The target is a CRM domain-containing protein, a member of a family known for binding RNA.

Target sequence: MSLSKKQVKFLKKKSHTVDPIFQIGKQGITDQILAELHDAIEKRELIKVSVLQNSAMTNKEIATFIEDNSDIKVIDSIGRVLVLYKSSSYENNRLISDKVRGVD

The site is a largely helical surface, rich in acidic side chains and bordered by loops. It is addressed here by a minibinder of 86 residues.

Starting binder sequence: SEERRRLRRELIALLRGLIRLFKEKGVTSARAIAKIILNKIENYDVPIAEMKSYLRILYGILKKHRKKLEDSPKYQELKDKIKELM

Computed backbone of the complex, before any changes:
Amino acid sequence: MSLSKKQVKFLKKKSHTVDPIFQIGKQGITDQILAELHDAIEKRELIKVSVLQNSAMTNKEIATFIEDNSDIKVIDSIGRVLVLYKSSSYENNRLISDKVRGVD
Amino acid sequence: SEERRRLRRELIALLRGLIRLFKEKGVTSARAIAKIILNKIENYDVPIAEMKSYLRILYGILKKHRKKLEDSPKYQELKDKIKELM
Repeated sequence: MSLSKKQVKFLKKKSHTVDPIFQIGKQGITDQILAELHDAIEKRELIKVSVLQNSAMTNKEIATFIEDNSDIKVIDSIGRVLVLYKSSSYENNRLISDKVRGVD
Repeated sequence: SEERRRLRRELIALLRGLIRLFKEKGVTSARAIAKIILNKIENYDVPIAEMKSYLRILYGILKKHRKKLEDSPKYQELKDKIKELM
């Protein structure tokens, strides 16, 4: 389900209190990283990943790969940090997405 | 629900096919991930929405490894099946 401009703005604001929990390094985004992003985002809904200086892939390339190969949305790209969002498949984890629905 | 049980059965069969393809073509990272997902689907009550998320991830992994996989007729068959279930 696509996000409105107001919903994206809400998520960007919310992300200011989120610390990065993953680093993407020399090998770029691997099968394992994609699976780990899925598991983390199902629990947290809104996460940040850092793209290390030694990464073979740029922030833009990684963002495109994530959006093309998952249902995770890239909400923002700030320096070397990507902000990722997905509404959890588990109702009890929908703390952020429940608020996002109310922004419309 | 019956929809969940049908999707679960289809996803299990798909994952077993993918695991065989990844083994045959030596894509060990993809095989390992498919086995982890299969174990979760078999042993837990996974919601439809998460099964759909796994389908998108598996589709992405298939596309990422296309050059190693596309010589097998099973590649297109499994890719089409994922698209159908997504």

On the target, one helical stretch presents Asp31, Gln32, Leu34, Ala35, His38, Asp39 and Glu42, and another supplies Phe65, Glu67, Asp68 and Asn69. Loops add Ser70, Asp71, Ser89 and Tyr90. The binder faces this surface with its second and third helices and the loop between them. All structures and outcomes below are a computer model's predictions, not measurements. Each variant makes one replacement in the reference, the best binder up to that point, and is compared with it.

The replacement I57Q, in the binder's third helix, makes the modelled interaction weaker. Ile57 rests against the target's Leu34 and His38, whereas the glutamine variant cannot be placed on the target reliably. Its contacts are therefore unknown, though a polar amide is plausibly a poor partner for a leucine and the face of a ring. The starting design remains the reference.

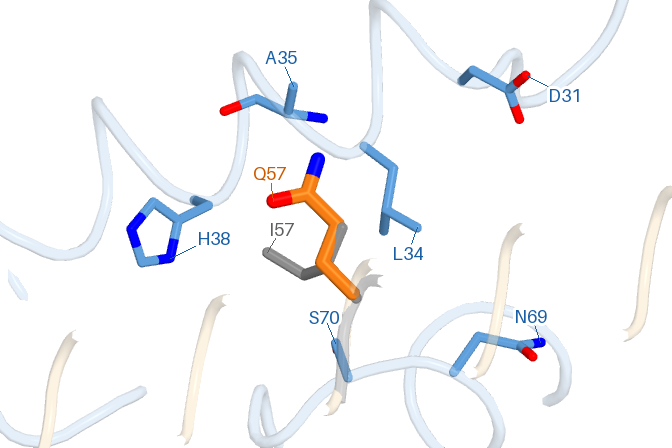
I57Q laid onto the earlier design's pose, with the old side chain gray, the new one orange and target residues, including Leu34 and His38, blue. Dashes in these pictures mark polar contacts in a single prediction; the text goes by what most predictions agree on, which may be fewer bonds.

A32N, in the second helix, scores far above the reference. Neither alanine nor asparagine holds a steady contact with the target at this stage, so the contacts do not explain the gain. An indirect effect on how the helix sits is possible. Asn32 is carried forward.

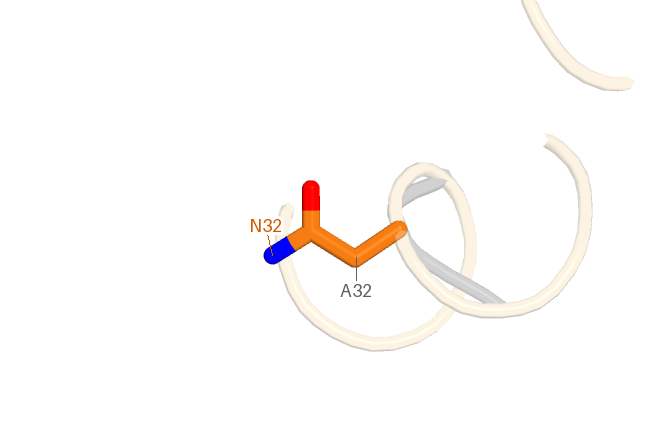
A32N, with no target residue close enough to be drawn.

In the third helix, E50R is predicted to destabilize the complex greatly. Glu50 hydrogen-bonds to the target's His38 and Tyr90, lies against both, and has a backbone hydrogen bond with target Ser89. It also touches the like-charged target Glu42, which might seem to invite arginine, yet the variant yields no dependable binding pose. The glutamate's hydrogen bonds apparently outweigh the repulsion, and it stays.

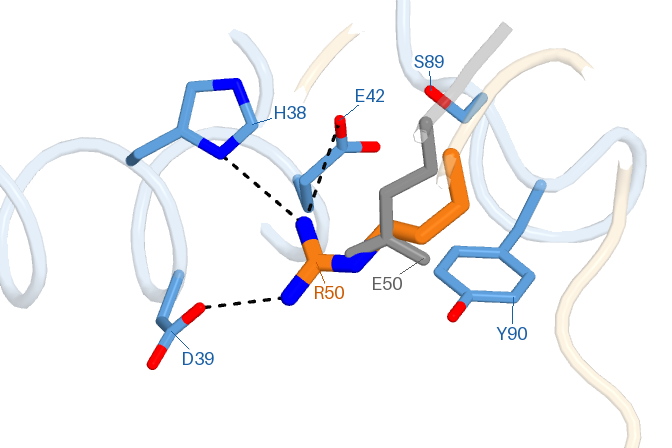
E50R with target His38, Glu42, Ser89 and Tyr90.

With V46F, in the loop between the two helices, the binder scores below the reference. Valine only grazes the target's Tyr90, and phenylalanine does no more, so the added ring finds no real aromatic packing. The contacts offer no clear cause for the decline. Val46 is retained.

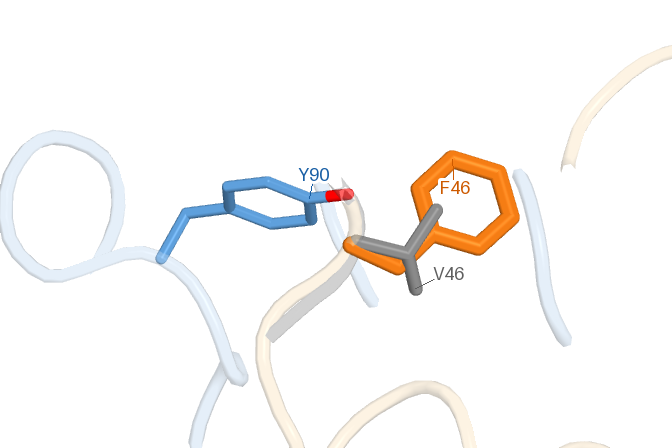
V46F beside target Tyr90.

I33A shortens a side chain in the second helix, and the modelled interaction gets stronger. Isoleucine lies across the target's Asp31, Gln32 and Ala35, while alanine reaches only Asp31. Nearby, binder Ser29 trades its earlier contacts with Asp31 for hydrogen bonds to the target backbone at Asp31 and Gln32, and binder Asn32 gains a hydrogen bond to target Gln32. Although binder Glu50 stops packing against target His38, the smaller residue seems to let its polar neighbours settle more favorably. The reference now carries A32N and I33A.

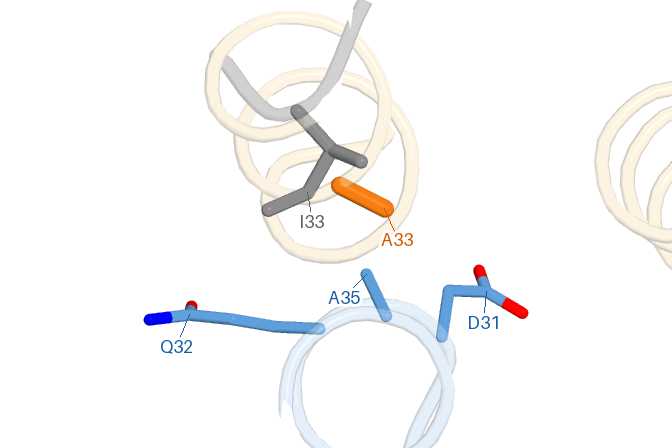
I33A with target Asp31, Gln32 and Ala35.

The variant I57L exchanges one isomer for another and scores far below this reference. Ile57 here contacts the target's His38 and Ser70, whereas leucine contacts Leu34 and His38. Binder Glu50 and Ser53 both come to lean on that histidine, but Glu50 loses its hydrogen bond to it. Hydrophobicity alone thus appears insufficient, and the branching of isoleucine may help preserve the local geometry. Ile57 stays.

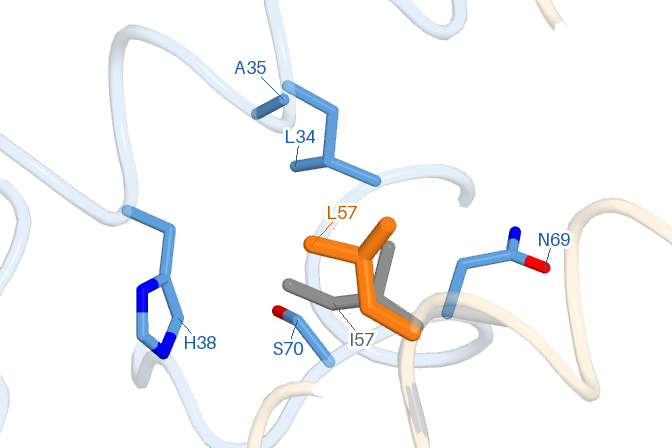
I57L among target Leu34, His38 and Ser70.

Under S53F, in the third helix, the modelled interaction becomes much weaker. Ser53 makes a hydrogen bond to the target's Asp71, and with phenylalanine no trustworthy arrangement of the complex emerges. A likely reason is that the ring cannot replace the hydroxyl as a donor and is too bulky for this polar spot. Serine is kept.

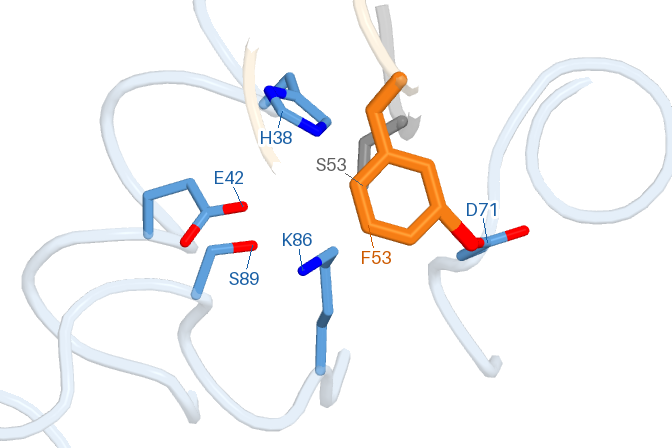
S53F with target His38, Glu42, Asp71 and Lys86.

G60T, farther along the same helix, is predicted to destabilize the complex markedly. Glycine scarcely reaches the target's Asn69, while threonine packs against it, and binder Ile36 picks up a contact with target Glu36. However, hydrogen bonds vanish from binder Ala30, Glu50 and Tyr54 to target Asp31, His38 and Asp39, respectively. Losses so widely spread suggest that the added bulk shifts the whole binder. Gly60 remains.

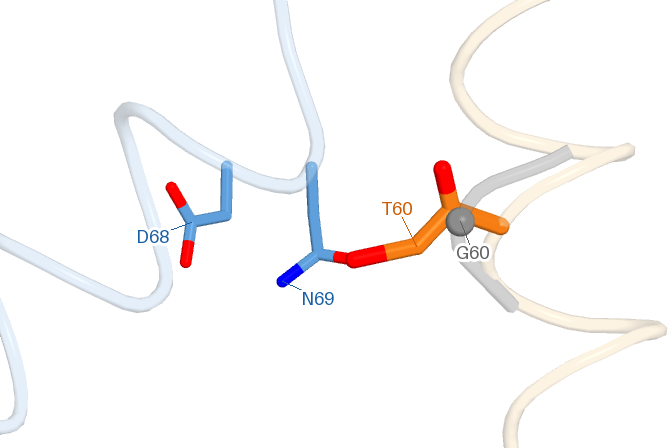
G60T next to target Asp68 and Asn69.

H65K, also in the third helix, leaves the modelled interaction essentially unchanged. His65 hydrogen-bonds to the target's Asp31, which lysine hardly touches despite its complementary charge. Binder Ala30 also loses its backbone bond to that aspartate. In possible compensation, binder Ser29 gains a hydrogen bond to target Thr30, and binder Lys64 meets target Asn69. The reference keeps His65.

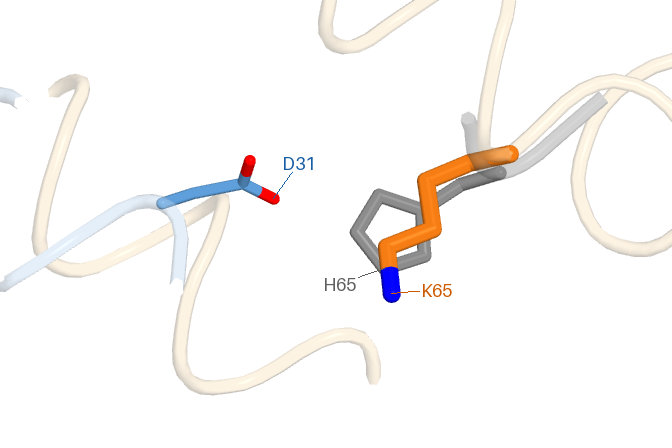
H65K beside target Asp31.

When R56N is introduced in the third helix, the variant scores far below the reference. Arg56 donates hydrogen bonds to the target backbone at Glu67 and Ser70. Asparagine still lies against Ser70 but makes neither bond, and the bond from binder Glu50 to target His38 also disappears. The backbone carbonyls probably require the reach of arginine, which is retained.

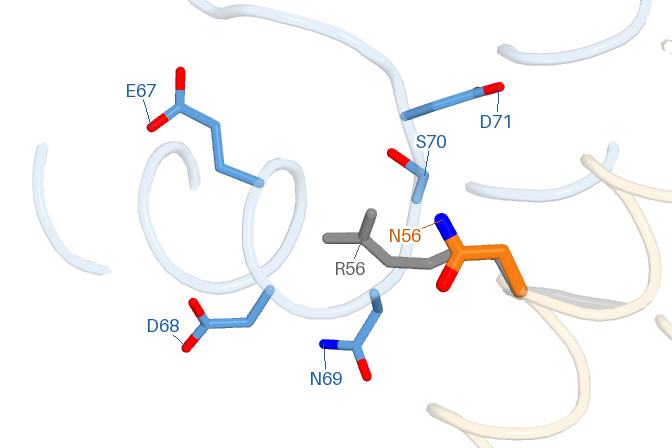
R56N with the target segment from Glu67 to Asp71.

S53N makes the modelled interaction much weaker. Asparagine touches the target's Asp71 without reproducing the hydrogen bond of serine, and binder Glu50 loses its bonds to target His38 and Ser89. Taken with the phenylalanine variant, this suggests that position 53 needs a very small donor, with polarity alone being inadequate. The replacement is set aside.

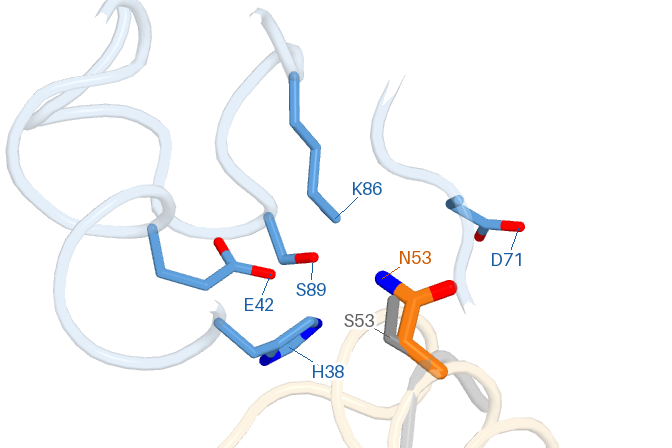
S53N with target His38, Asp71 and Ser89.

For Y54D, one residue along, the prediction is a large destabilization. Tyr54 lays its ring against the target's His38 and hydrogen-bonds to target Asp39. Aspartate merely brushes the histidine and makes no such bond, while binder Glu50 again loses its bond to target His38. A further negative charge facing this acidic helix probably adds to the cost. Tyrosine stays.

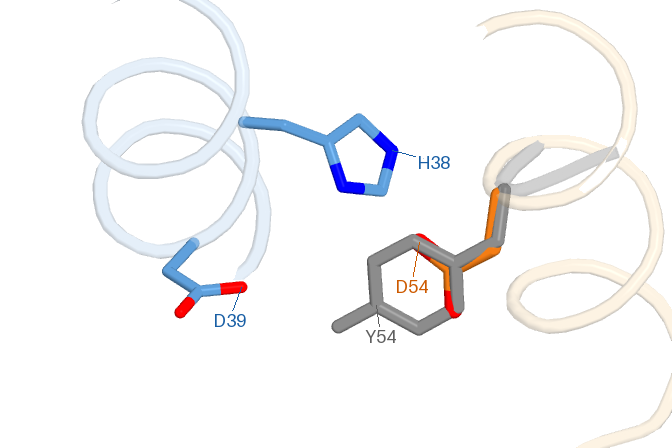
Y54D opposite target His38 and Asp39.

E50R, now made in the reference that includes Ala33, scores far below it. This time the contacts can be read: arginine forms a salt bridge with the target's Asp39, still touches Glu42 and keeps a hydrogen bond to Tyr90. It lacks the glutamate's bonds to target His38 and Ser89, although binder Ser53 now bonds to the histidine. Charge complementarity appears to be worth less here than the particular network around Glu50, which is kept.

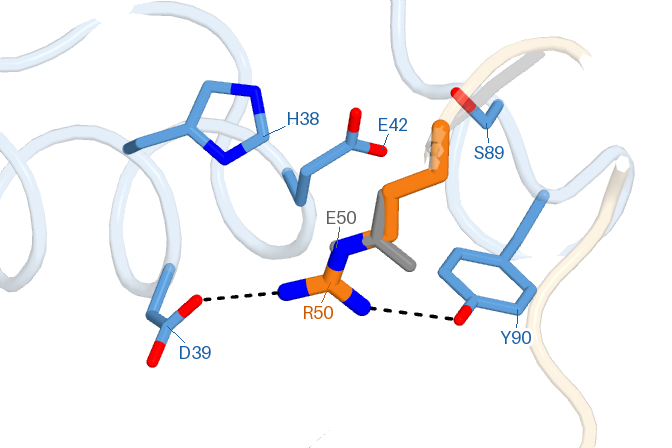
E50R with target His38, Asp39, Glu42 and Tyr90.

In the second helix, A30K weakens the modelled interaction sharply. Ala30 engages the target's Asp31 through a backbone hydrogen bond, which lysine exchanges for packing and a salt bridge. Meanwhile, binder Glu50, Tyr54 and Arg56 lose hydrogen bonds to target His38, Asp39 and the Glu67 backbone, respectively. Accommodating the long side chain may pull the third helix out of position, and the variant is dropped.

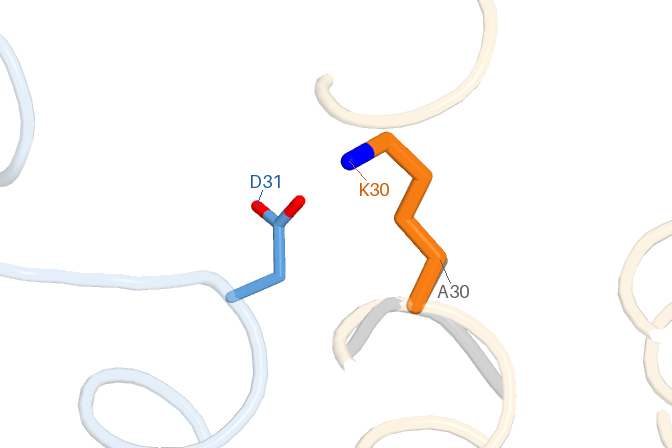
A30K beside target Asp31.

The replacement K40L, in the same helix, is expected to destabilize the complex severely. Lys40 forms a salt bridge with the target's Asp39, whereas leucine can only rest against it. Binder Glu50 also loses its bonds to target His38 and Ser89. The lysine may serve partly to offset the negative charge where Glu50 approaches the target's carboxylates. It remains in the reference.

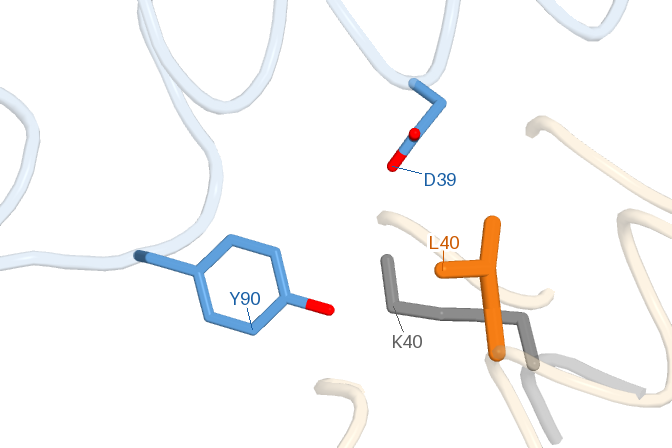
K40L with target Asp39 and Tyr90.

N32D turns an amide into a carboxylate and scores below the reference. Binder Asn32 both touches and hydrogen-bonds to target Gln32. Aspartate preserves only the touch, and new packing of binder Ser29 against target Asp31 does not make up the difference. Because the two side chains are alike in size, the lost donor or the added charge near an acidic surface is the likely cause. Asn32 is kept.

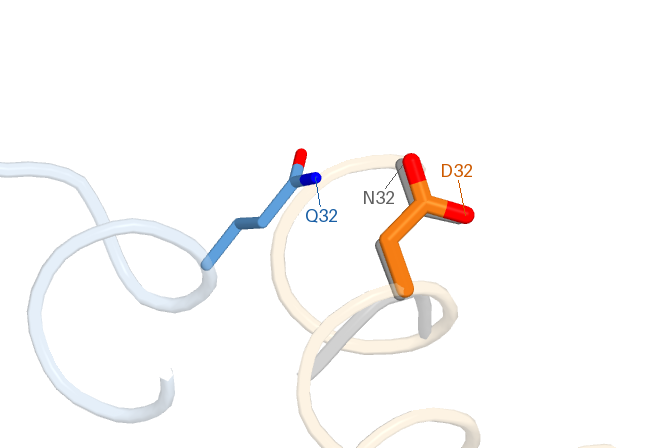
N32D next to target Gln32.

K64N, in the third helix, is predicted to stabilize the complex. Lys64 forms a salt bridge with the target's Asp31 and lies against target Phe65. Asparagine gives up both for a hydrogen bond to target Asn69, and binder Ser29 gains one to target Thr30. Surface salt bridges often contribute little because water competes for both charges, so a compact, well-placed amide may be the better partner. This variant becomes the reference.

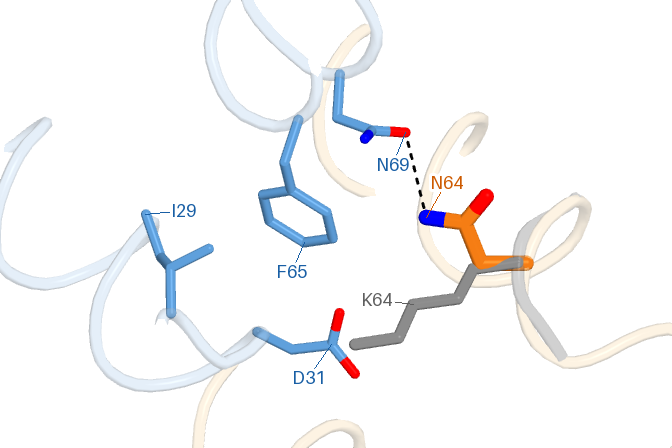
K64N with target Asp31, Phe65 and Asn69.

With A33L, in the second helix, the modelled interaction gets much weaker. Alanine sits against the target's Asp31, while the larger leucine only skims Asp31 and Ala35. Binder Ser29 loses its hydrogen bonds to target Thr30 and to the backbone of Asp31 and Gln32, reverting to the Asp31 contacts it had with isoleucine at position 33. Both bulky residues thus seem to keep Ser29 away from the target backbone. Ala33 is retained.

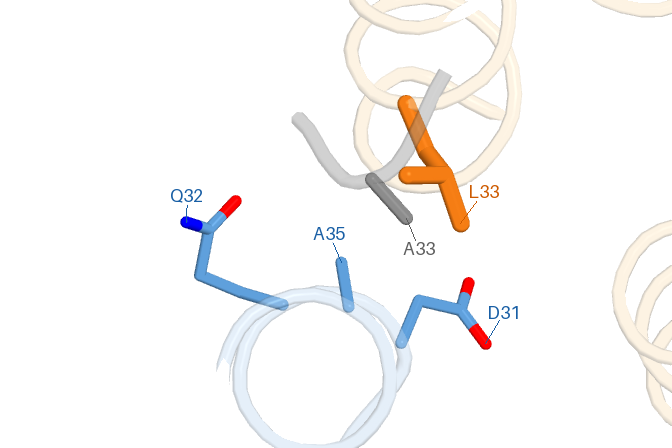
A33L with target Asp31, Gln32 and Ala35.

The best design of the series combines A32N, I33A and K64N. It scores far above the starting binder, and its interface is predicted with confidence.

Final binder sequence: SEERRRLRRELIALLRGLIRLFKEKGVTSARNAAKIILNKIENYDVPIAEMKSYLRILYGILKNHRKKLEDSPKYQELKDKIKELM

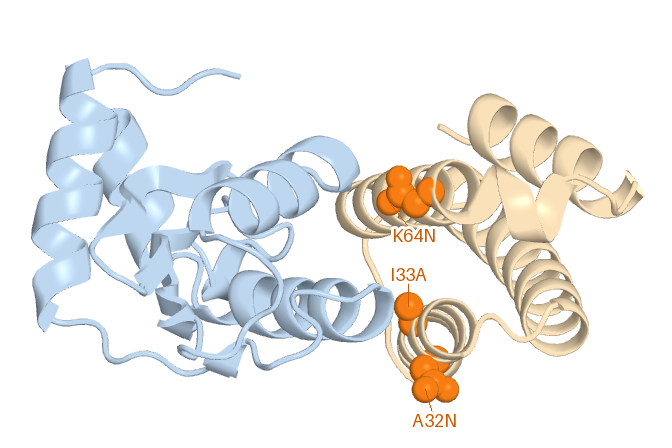
The whole final complex, with the target pale blue, the binder pale orange and the side chains that differ from the start as orange spheres.

Against this target, the predictions favor a second helix with small residues facing the target's Thr30, Asp31 and Gln32. Alanines at binder positions 30 and 33 appear to allow a close approach, in which Ser29 and a neutral Asn32 supply hydrogen bonds. Farther along, lysine is preferred over leucine at position 40, near target Asp39.

On the third helix, they favor Glu50 for its hydrogen bonds to target His38, Ser89 and Tyr90, with an aromatic Tyr54 and a β-branched Ile57 packed around the same histidine. Position 53 calls for a small hydroxyl facing target Asp71, and position 56 for a long donor that reaches the target backbone. Near target Asn69, glycine suits position 60 and a short amide suits position 64. Position 65 accepts histidine or lysine about equally.

The predictions disfavor added bulk at binder positions 30, 33, 46, 53 and 60, and new carboxylates at 32 and 54. They also argue against adding positive charge simply because the site is acidic, since the new salt bridges at 30 and 50 come with lost hydrogen bonds and much weaker modelled binding. The favored binder fits closely and keeps its hydrogen-bond network intact, particularly the link from its Glu50 to the target's His38.